The target is a Tox-PL domain-containing protein from Chitinophaga fulva.

Target sequence: MEKGRAPSFLENYFGRKFTYNLTIDQIKGRVGKPGDLGIVISIRGGGSAHVFNIYNNRGIIQFLDAQTGKVANLKDNYKVFGLLRTN

Starting nanobody, numbered sequentially along the chain: QVQLVETGGGLVQAGGSLRLSCVASGGTYKIIAMGWFRQAPGKERDFVAGIKWSDGITYYQDSVKGRFTISRDNAKNTVYLQMNSLKPEDTAVYYCKALTGGRPRDFFLRLVWGRGTLVTVSS

A model of the two together, with the target as the first chain:
Amino acid sequence: MEKGRAPSFLENYFGRKFTYNLTIDQIKGRVGKPGDLGIVISIRGGGSAHVFNIYNNRGIIQFLDAQTGKVANLKDNYKVFGLLRTN
Amino acid sequence: QVQLVETGGGLVQAGGSLRLSCVASGGTYKIIAMGWFRQAPGKERDFVAGIKWSDGITYYQDSVKGRFTISRDNAKNTVYLQMNSLKPEDTAVYYCKALTGGRPRDFFLRLVWGRGTLVTVSS
């Protein structure tokens, strides 16, 4: 049983709260301008959580795994998404 | 890639003290925050303490408040955990965690864990 404890750590650092219960499309809409940044947390049915950077790279929205640094595809993730904008 | 190395774990009697250290090294990086987590056998990995690198603001789990102190040395990229008045329930593997703001990619956040150091508190 392992869970990331990143949500409170990140919220404290950025002084902002995650907005939960967003769809992937809603998240993309909230980083709609080039250069927009955020953090996406995905929570699976078992309660485990995973953290991604989200970045609008010149109109192309990318998700980057915060632990591996590699591009991720959130189509395979599900359940509950949260977004914390960082800029 | 940044690496975290913890030291200072060991065996101590209840009421005793230990000081953990975690050194961040490797690559070009910006430390945003560092902290300590712990995992007892069969339990979830739980937050213990954290420190924001820019201004030194600290955060503590309620169960360690008043007994544990987190501090940092910016010049050495090191975070410390002074653990006083230790109890058997403090027995766990203690993990250092860092939030870094990416090397050449300043806008990418990275979460990095250390390997952990075992703390055993005997009654």
């Amino acid at each position: 049983m392992e869970k990331g404890r990143a949500p409170s750590f990140l919220e404290n650092y950025f002084g902002r709260k995650f907005t939960y219960n967003l769809t992937i499309d809603q998240i993309k809409g909230r980083v709609g301008k080039p250069g927009d940044l955020g953090i996406v947390i995905s929570i699976r049915g078992g309660g485990s959580a995973h953290v991604f950077n989200i970045y609008n790279n010149r109109g192309i929205i990318q998700f980057l795994d915060a632990q591996t640094g590699k591009v991720a595809n959130l189509k395979d993730n599900y359940k509950v998404f949260g977004l914390l904008r960082t800029n | 890639q940044v690496q975290l190395v913890e030291t200072g774990g060991g065996l101590v009697q209840a009421g005793g003290s230990l000081r953990l250290s975690c050194v961040a090294s490797g690559g070009t990086y910006k430390i945003i925050a560092m902290g300590w987590f712990r995992q007892a056998p069969g339990k979830e990995r739980d937050f213990v303490a954290g420190i924001k690198w820019s201004d030194g603001i600290t955060y503590y789990q309620d169960s360690v408040k008043g007994r544990f102190t987190i501090s940092r040395d910016n010049a050495k990229n090191t975070v410390y955990l002074q653990m006083n008045s230790l109890k058997p329930e403090d027995t766990a593997v203690y993990y250092c965690k860092a939030l870094t703001g990416g090397r050449p990619r300043d806008f990418f956040l990275r979460l990095v864990w250390g390997r952990g150091t075992l703390v055993t508190v005997s009654s």

Every structure here is computed, as is every verdict on whether a swap strengthens, weakens or preserves binding; nothing is measured.

The first variant swaps R to G at position 110, in the binder's CDR3 loop. Against the target, it is predicted to perform on a par with the parent sequence, the best design so far and for now the starting one. Neither settles into a reliable pose, so there are no contacts to compare, and the swap is dropped.

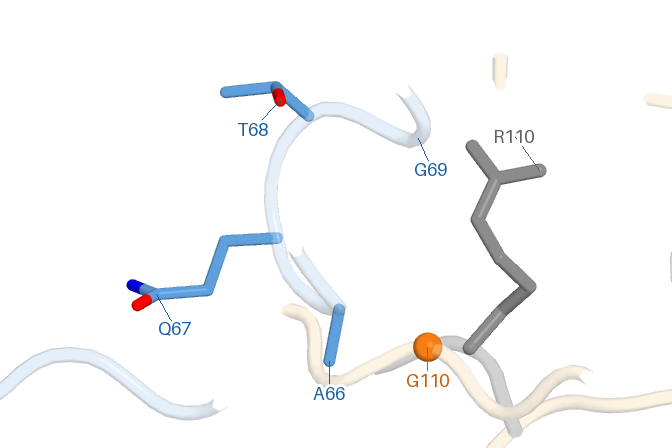
R to G at binder position 110 near target A66 and Q67, with the old side chain gray, the new one orange and target residues blue. The close-ups each come from a single predicted structure, whose polar contacts are dashed; the description keeps to bonds found in a majority of the models.

Next come R to M at position 110 and L to Q at position 111. Set against the parent sequence, this variant is indistinguishable in predicted binding. Removing a charge and making its neighbor polar leaves the placement on the target just as uncertain, and neither swap is kept.

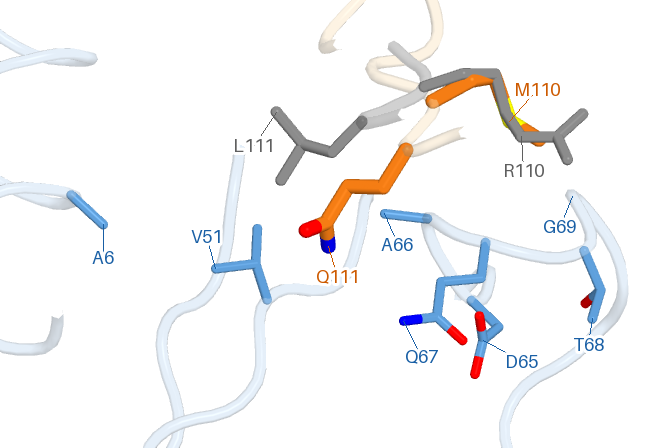
R to M at 110 and L to Q at 111, with target A6, V51, A66 and Q67.

If we introduce I to V at position 32 in CDR1, F to S at 107 and R to A at 110, we see looser predicted binding. All three shrink a side chain, which may remove useful surface. Without a dependable pose before or after, though, the loss cannot be traced to any contact.

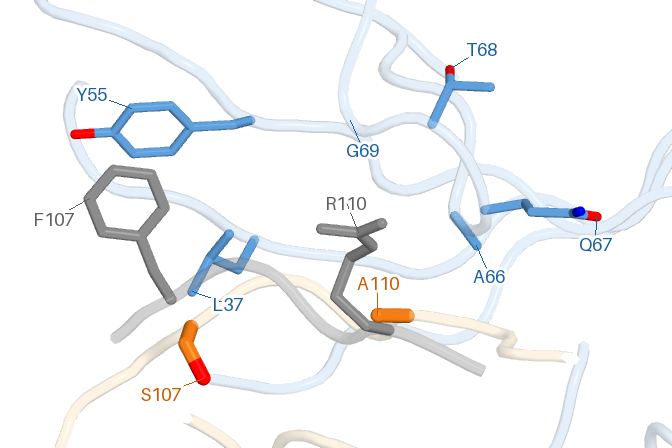
F to S at 107 and R to A at 110, with target L37, Y55, A66 and Q67.

After swapping A to G at position 33, L to R at 99 and L to I at 109, the binder is expected to bind about as before. A pose does emerge. Binder R99 forms a salt bridge with target E2 and rests on A6 and L10, while G33 grazes target F9. Binder I109 lies against target L10, F14 and I39, with a backbone hydrogen bond to N53. These plausible contacts bring no predicted gain, so the parent sequence stays.

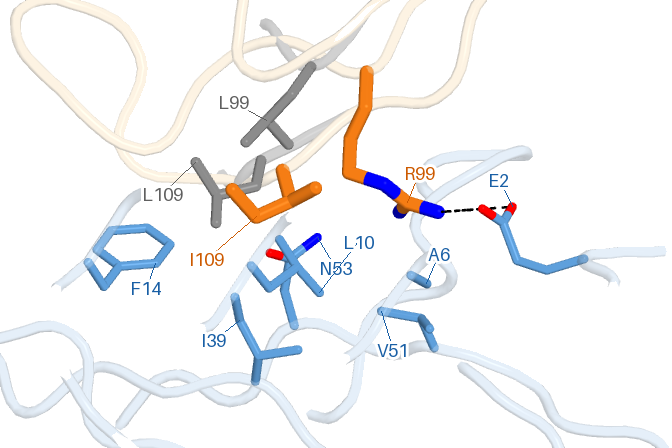
L to R at 99 and L to I at 109, with target E2, A6, L10, F14, I39 and N53.

The variant with F to T at position 108 shows unchanged binding in the prediction. The small threonine sits against N53 and L64 on the target's strands. The parent sequence offers no trustworthy pose for comparison, and the swap is left behind.

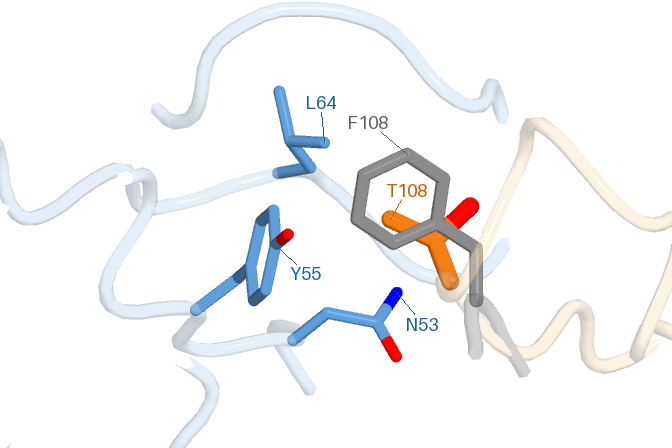
F to T at 108, with target N53, Y55 and L64.

With L to W at position 111, the binder is modelled to perform as well as the parent sequence. The tryptophan lies on target A66 and Q67, in a loop, and its backbone hydrogen bonds to that of A66. Such a bond does not require tryptophan, and the larger side chain earns no place in the design.

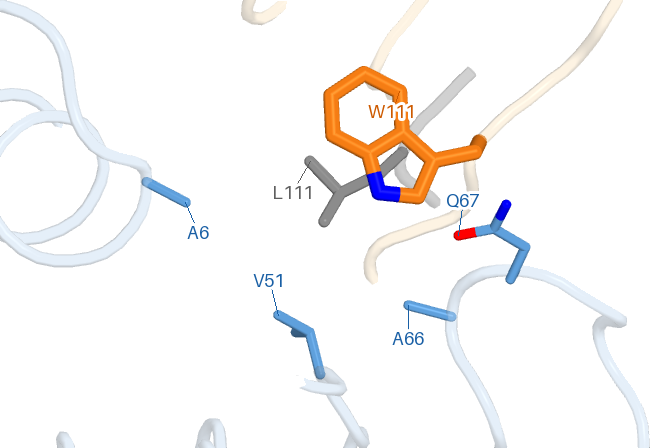
L to W at 111, with target A6, V51, A66 and Q67.

Pairing L to W at position 111 with F to A at 107 gives predicted binding that cannot be told apart from that of the parent sequence. The pose seen with W111 alone is no longer well defined. Binder F107 may help to steady it, but the outcome is the same with or without that ring.

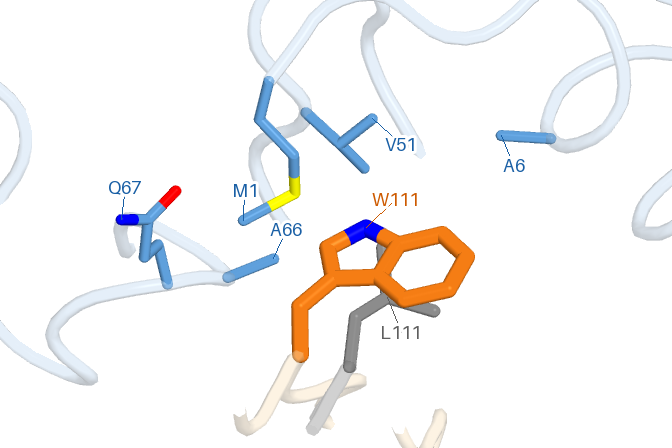
L to W at 111, with target M1, A6, V51, A66 and Q67.

If we swap L to Y at position 99, near the start of CDR3, we see much tighter predicted binding. The binder now has a defined pose, with Y99 against A6 and F9 on the target's helical face. A broad ring can cover the small alanine and meet the phenylalanine, which probably anchors the loop better than leucine does.

Further along CDR3, binder F108 covers target L37, N53, Y55 and L64, and binder L109 nestles against target L10, I39 and A66. This variant becomes the parent sequence.

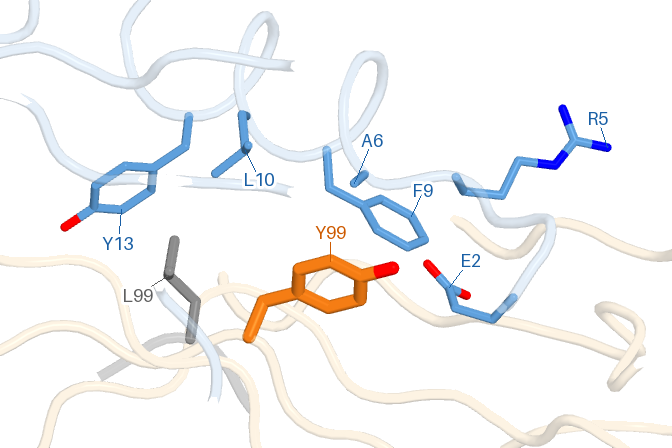
L to Y at 99, with target R5, A6, F9, L10 and Y13.

After D to W at position 106 and F to N at 108, the binder is predicted to bind more loosely. Binder D106 has no lasting contact, and tryptophan there only brushes target L37. N108 gives up the phenylalanine's broad patch for a glancing touch on target N53. Binder L109 also leaves target A66, and R110 loses its hydrogen bond to the backbone of target Q67. Uncovering the hydrophobic patch is a likely cost, though the two swaps are not separated here.

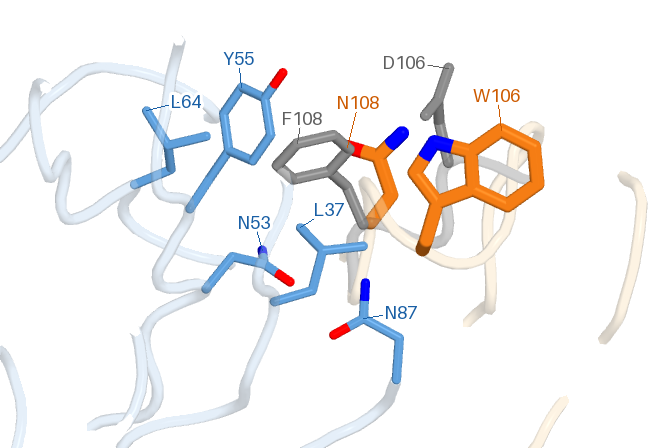
D to W at 106 and F to N at 108, with target L37, N53, Y55 and L64.

The variant with K to D at position 97 and Y to N at 99 shows far poorer predicted binding, and its pose becomes unreliable. Asparagine cannot supply the ring that rests on target A6 and F9. Binder K97 has no steady contact to lose, but reversing its charge near target E2 could also hurt.

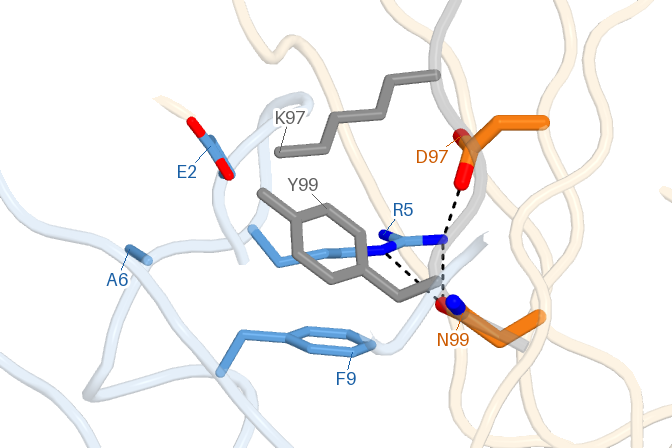
K to D at 97 and Y to N at 99, with target E2, R5, A6 and F9.

With G to S at position 50, in CDR2, the binder is predicted to perform worse than the parent sequence. Both residues only skim target F9, so the differences lie elsewhere. Binder Y99 loses target A6, L111 loses target V51, and R110 loses its bond to the target's Q67 backbone, while binder W113 gains contact with Q67. Even a small side chain here may nudge the whole binder out of position.

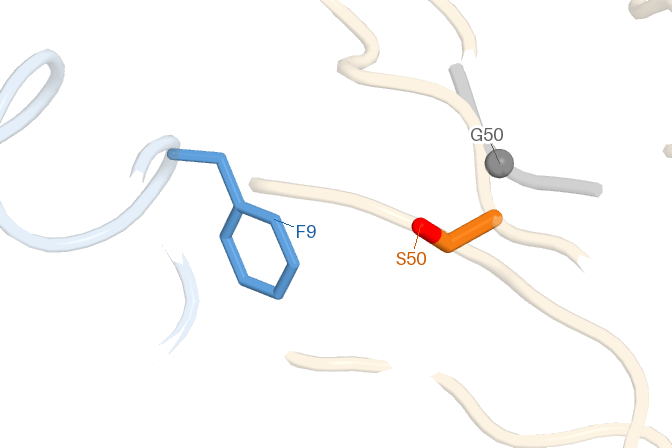
G to S at 50, with target F9.

Swapping Y back to L at position 99, along with L to I at 109, gives computed binding inferior to that of the parent sequence. Binder L99 touches target L10 in place of A6 and F9. I109 keeps target L10, I39 and the backbone bond to N53, but trades A66 for F14, and binder R110 loses its bond to target Q67. The result fits the value of tyrosine at 99, although the isoleucine may share the blame.

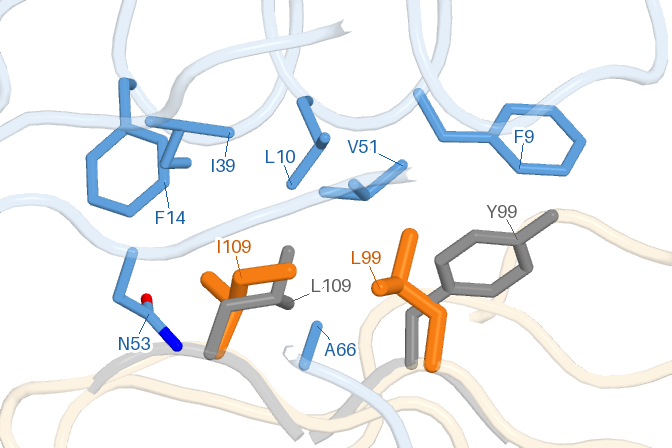
Y to L at 99 and L to I at 109, with target F9, L10, F14, I39, N53 and A66.

If we introduce Y to N at position 59 in CDR2, K to T at 97 and R to K at 110, we see much looser predicted binding and no credible pose. In the parent sequence, binder Y59 leans on target F9, and R110 hydrogen bonds to the backbone of target A66 and Q67. Asparagine lacks the ring and lysine lacks arginine's spread of hydrogen bond donors, but any of the three swaps could be responsible.

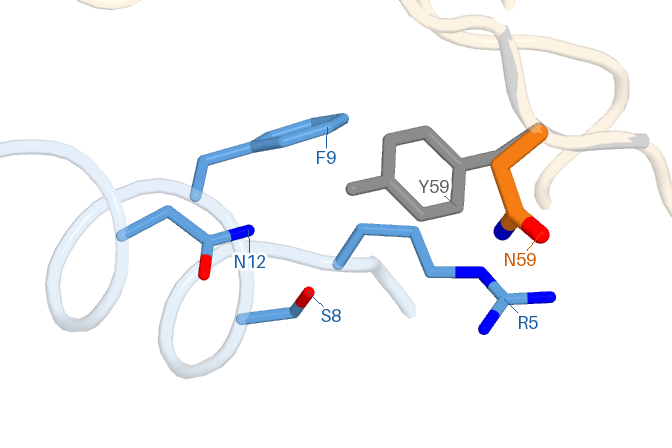
Y to N at 59, with the variant laid onto the earlier design's pose beside target R5, S8, F9 and N12.

After L to H at position 109, the binder is expected to bind far more loosely, and it can no longer be placed with confidence. The leucine sits among target L10, I39 and A66, where helix, strand and loop come together. Histidine's rigid, polar ring probably suits this greasy site in neither shape nor chemistry.

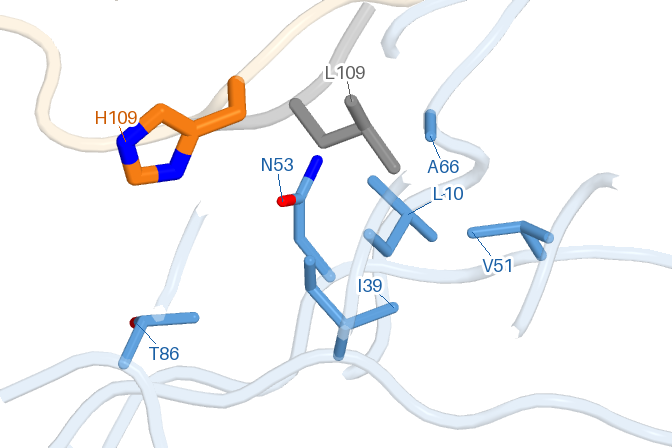
L to H at 109, with target L10, I39, V51, N53 and A66.

The variant with L to V at position 109 shows poorer predicted binding. Valine preserves the pose, the contacts with target L10 and I39, and the backbone bond to N53. Like isoleucine, it picks up target F14 and lets go of A66. Being hydrophobic is apparently not enough: leucine, which branches farther from the backbone, seems to fit this site better.

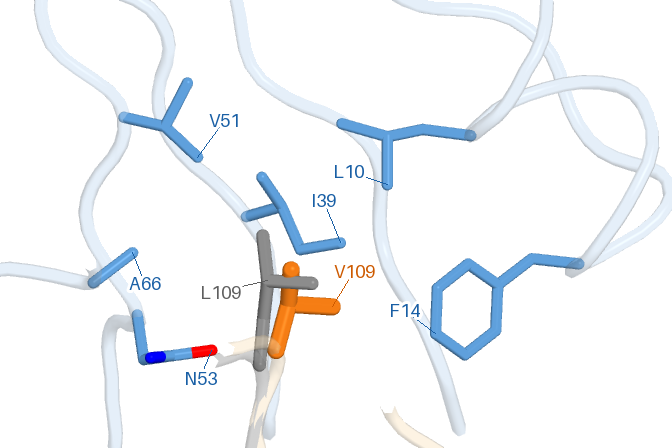
L to V at 109, with target L10, F14, I39, N53 and A66.

With K to R at position 52, D to P at 106 and F to L at 108, the binder is predicted to outperform the parent sequence. In CDR2, where lysine only grazes target N12, arginine lies against both F9 and N12. Binder L108 holds target N53 and L64, while P106 takes over L37 and Y55. Two residues now share the patch that F108 covered, and proline may also stiffen the loop.

Elsewhere, binder I32 gains target L10 and S54 hydrogen bonds to target N12. Binder Y59 loses target F9, L111 loses V51, and R110 loses its bond to Q67. No single swap can take the credit, and all three enter the parent sequence.

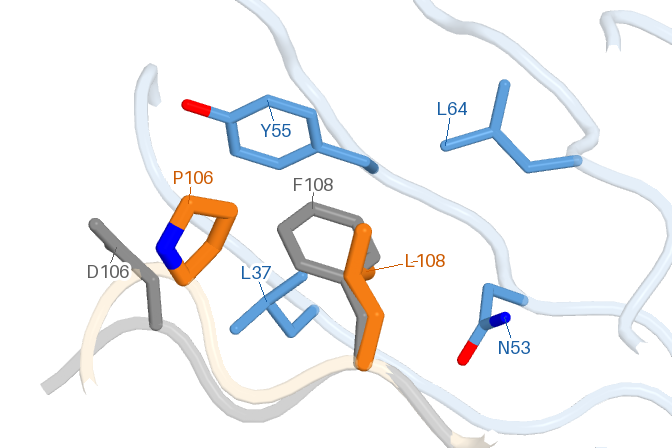
D to P at 106 and F to L at 108, with target L37, N53, Y55 and L64.

A variant with G to D at position 35, in CDR1, and G to Y at 101, in CDR3, is set against this parent sequence, and its computed binding is superior. Neither glycine has a steady contact. Binder D35 now forms a salt bridge with target R5, and Y101 rests on target Y13 and F14, which binder F107 gives up. Charge pairing and aromatic packing both suit this helical face, so either or both may account for the gain. Both swaps are carried forward.

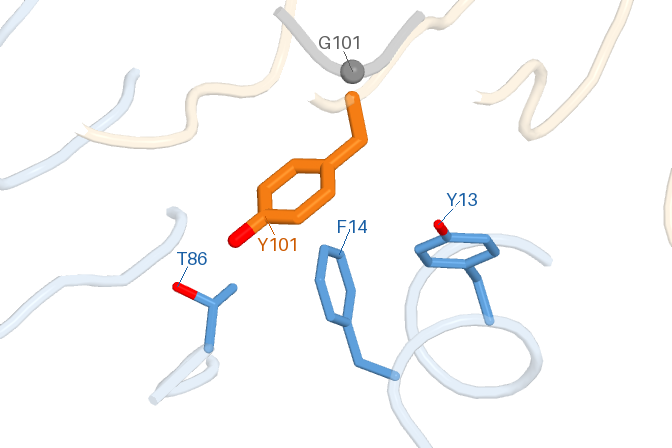
G to Y at 101, with target Y13, F14 and T86.

If we swap L to N at position 108, we see looser predicted binding. Asparagine keeps target N53 but loses L64, and binder P106 slips off target L37. At the other end of the interface, binder F47 loses target E2 and Y59 loses R5. Binder K97 gains a salt bridge with E2, binder F37 touches E2, and D35 presses closer on R5, yet these do not compensate. With this swap isolated, the likely lesson is that the L64 patch prefers a nonpolar partner to an amide.

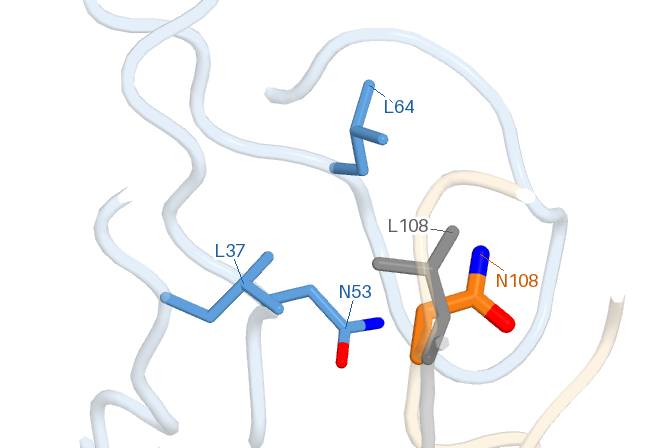
L to N at 108, with target L37, N53 and L64.

The best design overall therefore carries G to D at 35, K to R at 52, L to Y at 99, G to Y at 101, D to P at 106 and F to L at 108. It is predicted to bind far better than the starting nanobody, with a well-defined interface.

Final sequence: QVQLVETGGGLVQAGGSLRLSCVASGGTYKIIAMDWFRQAPGKERDFVAGIRWSDGITYYQDSVKGRFTISRDNAKNTVYLQMNSLKPEDTAVYYCKAYTYGRPRPFLLRLVWGRGTLVTVSS

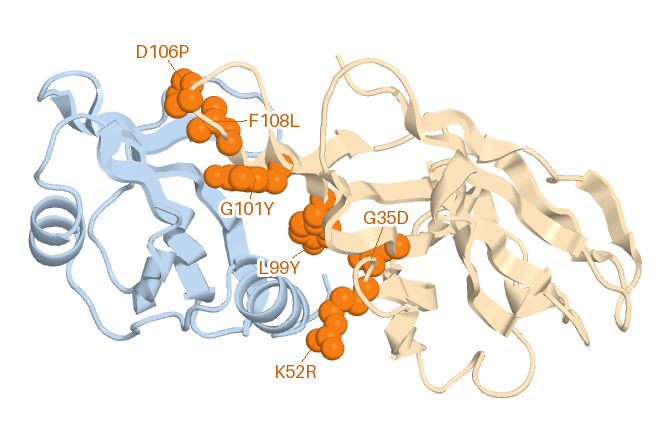
The whole final complex, with the target pale blue, the binder pale orange and the side chains that differ from the start as orange spheres.

On the target's helical face, the predictions favor aromatic cover. The clearest case is tyrosine at binder position 99, against target A6 and F9, with binder I32, A33 and R52 also gathered around F9. The best design adds a tyrosine at 101 for target Y13 and F14, an acid at 35 for target R5, and a hydrogen bond from S54 to target N12. Binder F47 and Y59 also rest on target R5.

Across the strands, the predictions favor well-fitted nonpolar side chains: leucine at binder position 109 for target L10, I39 and A66, leucine at 108 for N53 and L64, and proline at 106 for L37 and Y55. Hydrogen bonds line this region, from the backbones of binder L109 and L111 to target N53 and A66, and from binder W113 to target Q67.

The predictions argue against histidine or valine at binder position 109, asparagine at 108, serine in place of glycine at 50, and giving up the tyrosine at 99. Extra contacts, even salt bridges to target E2, do not guarantee a gain. The favored designs keep the hydrophobic patches on both helix and strands covered, with polar partners around them.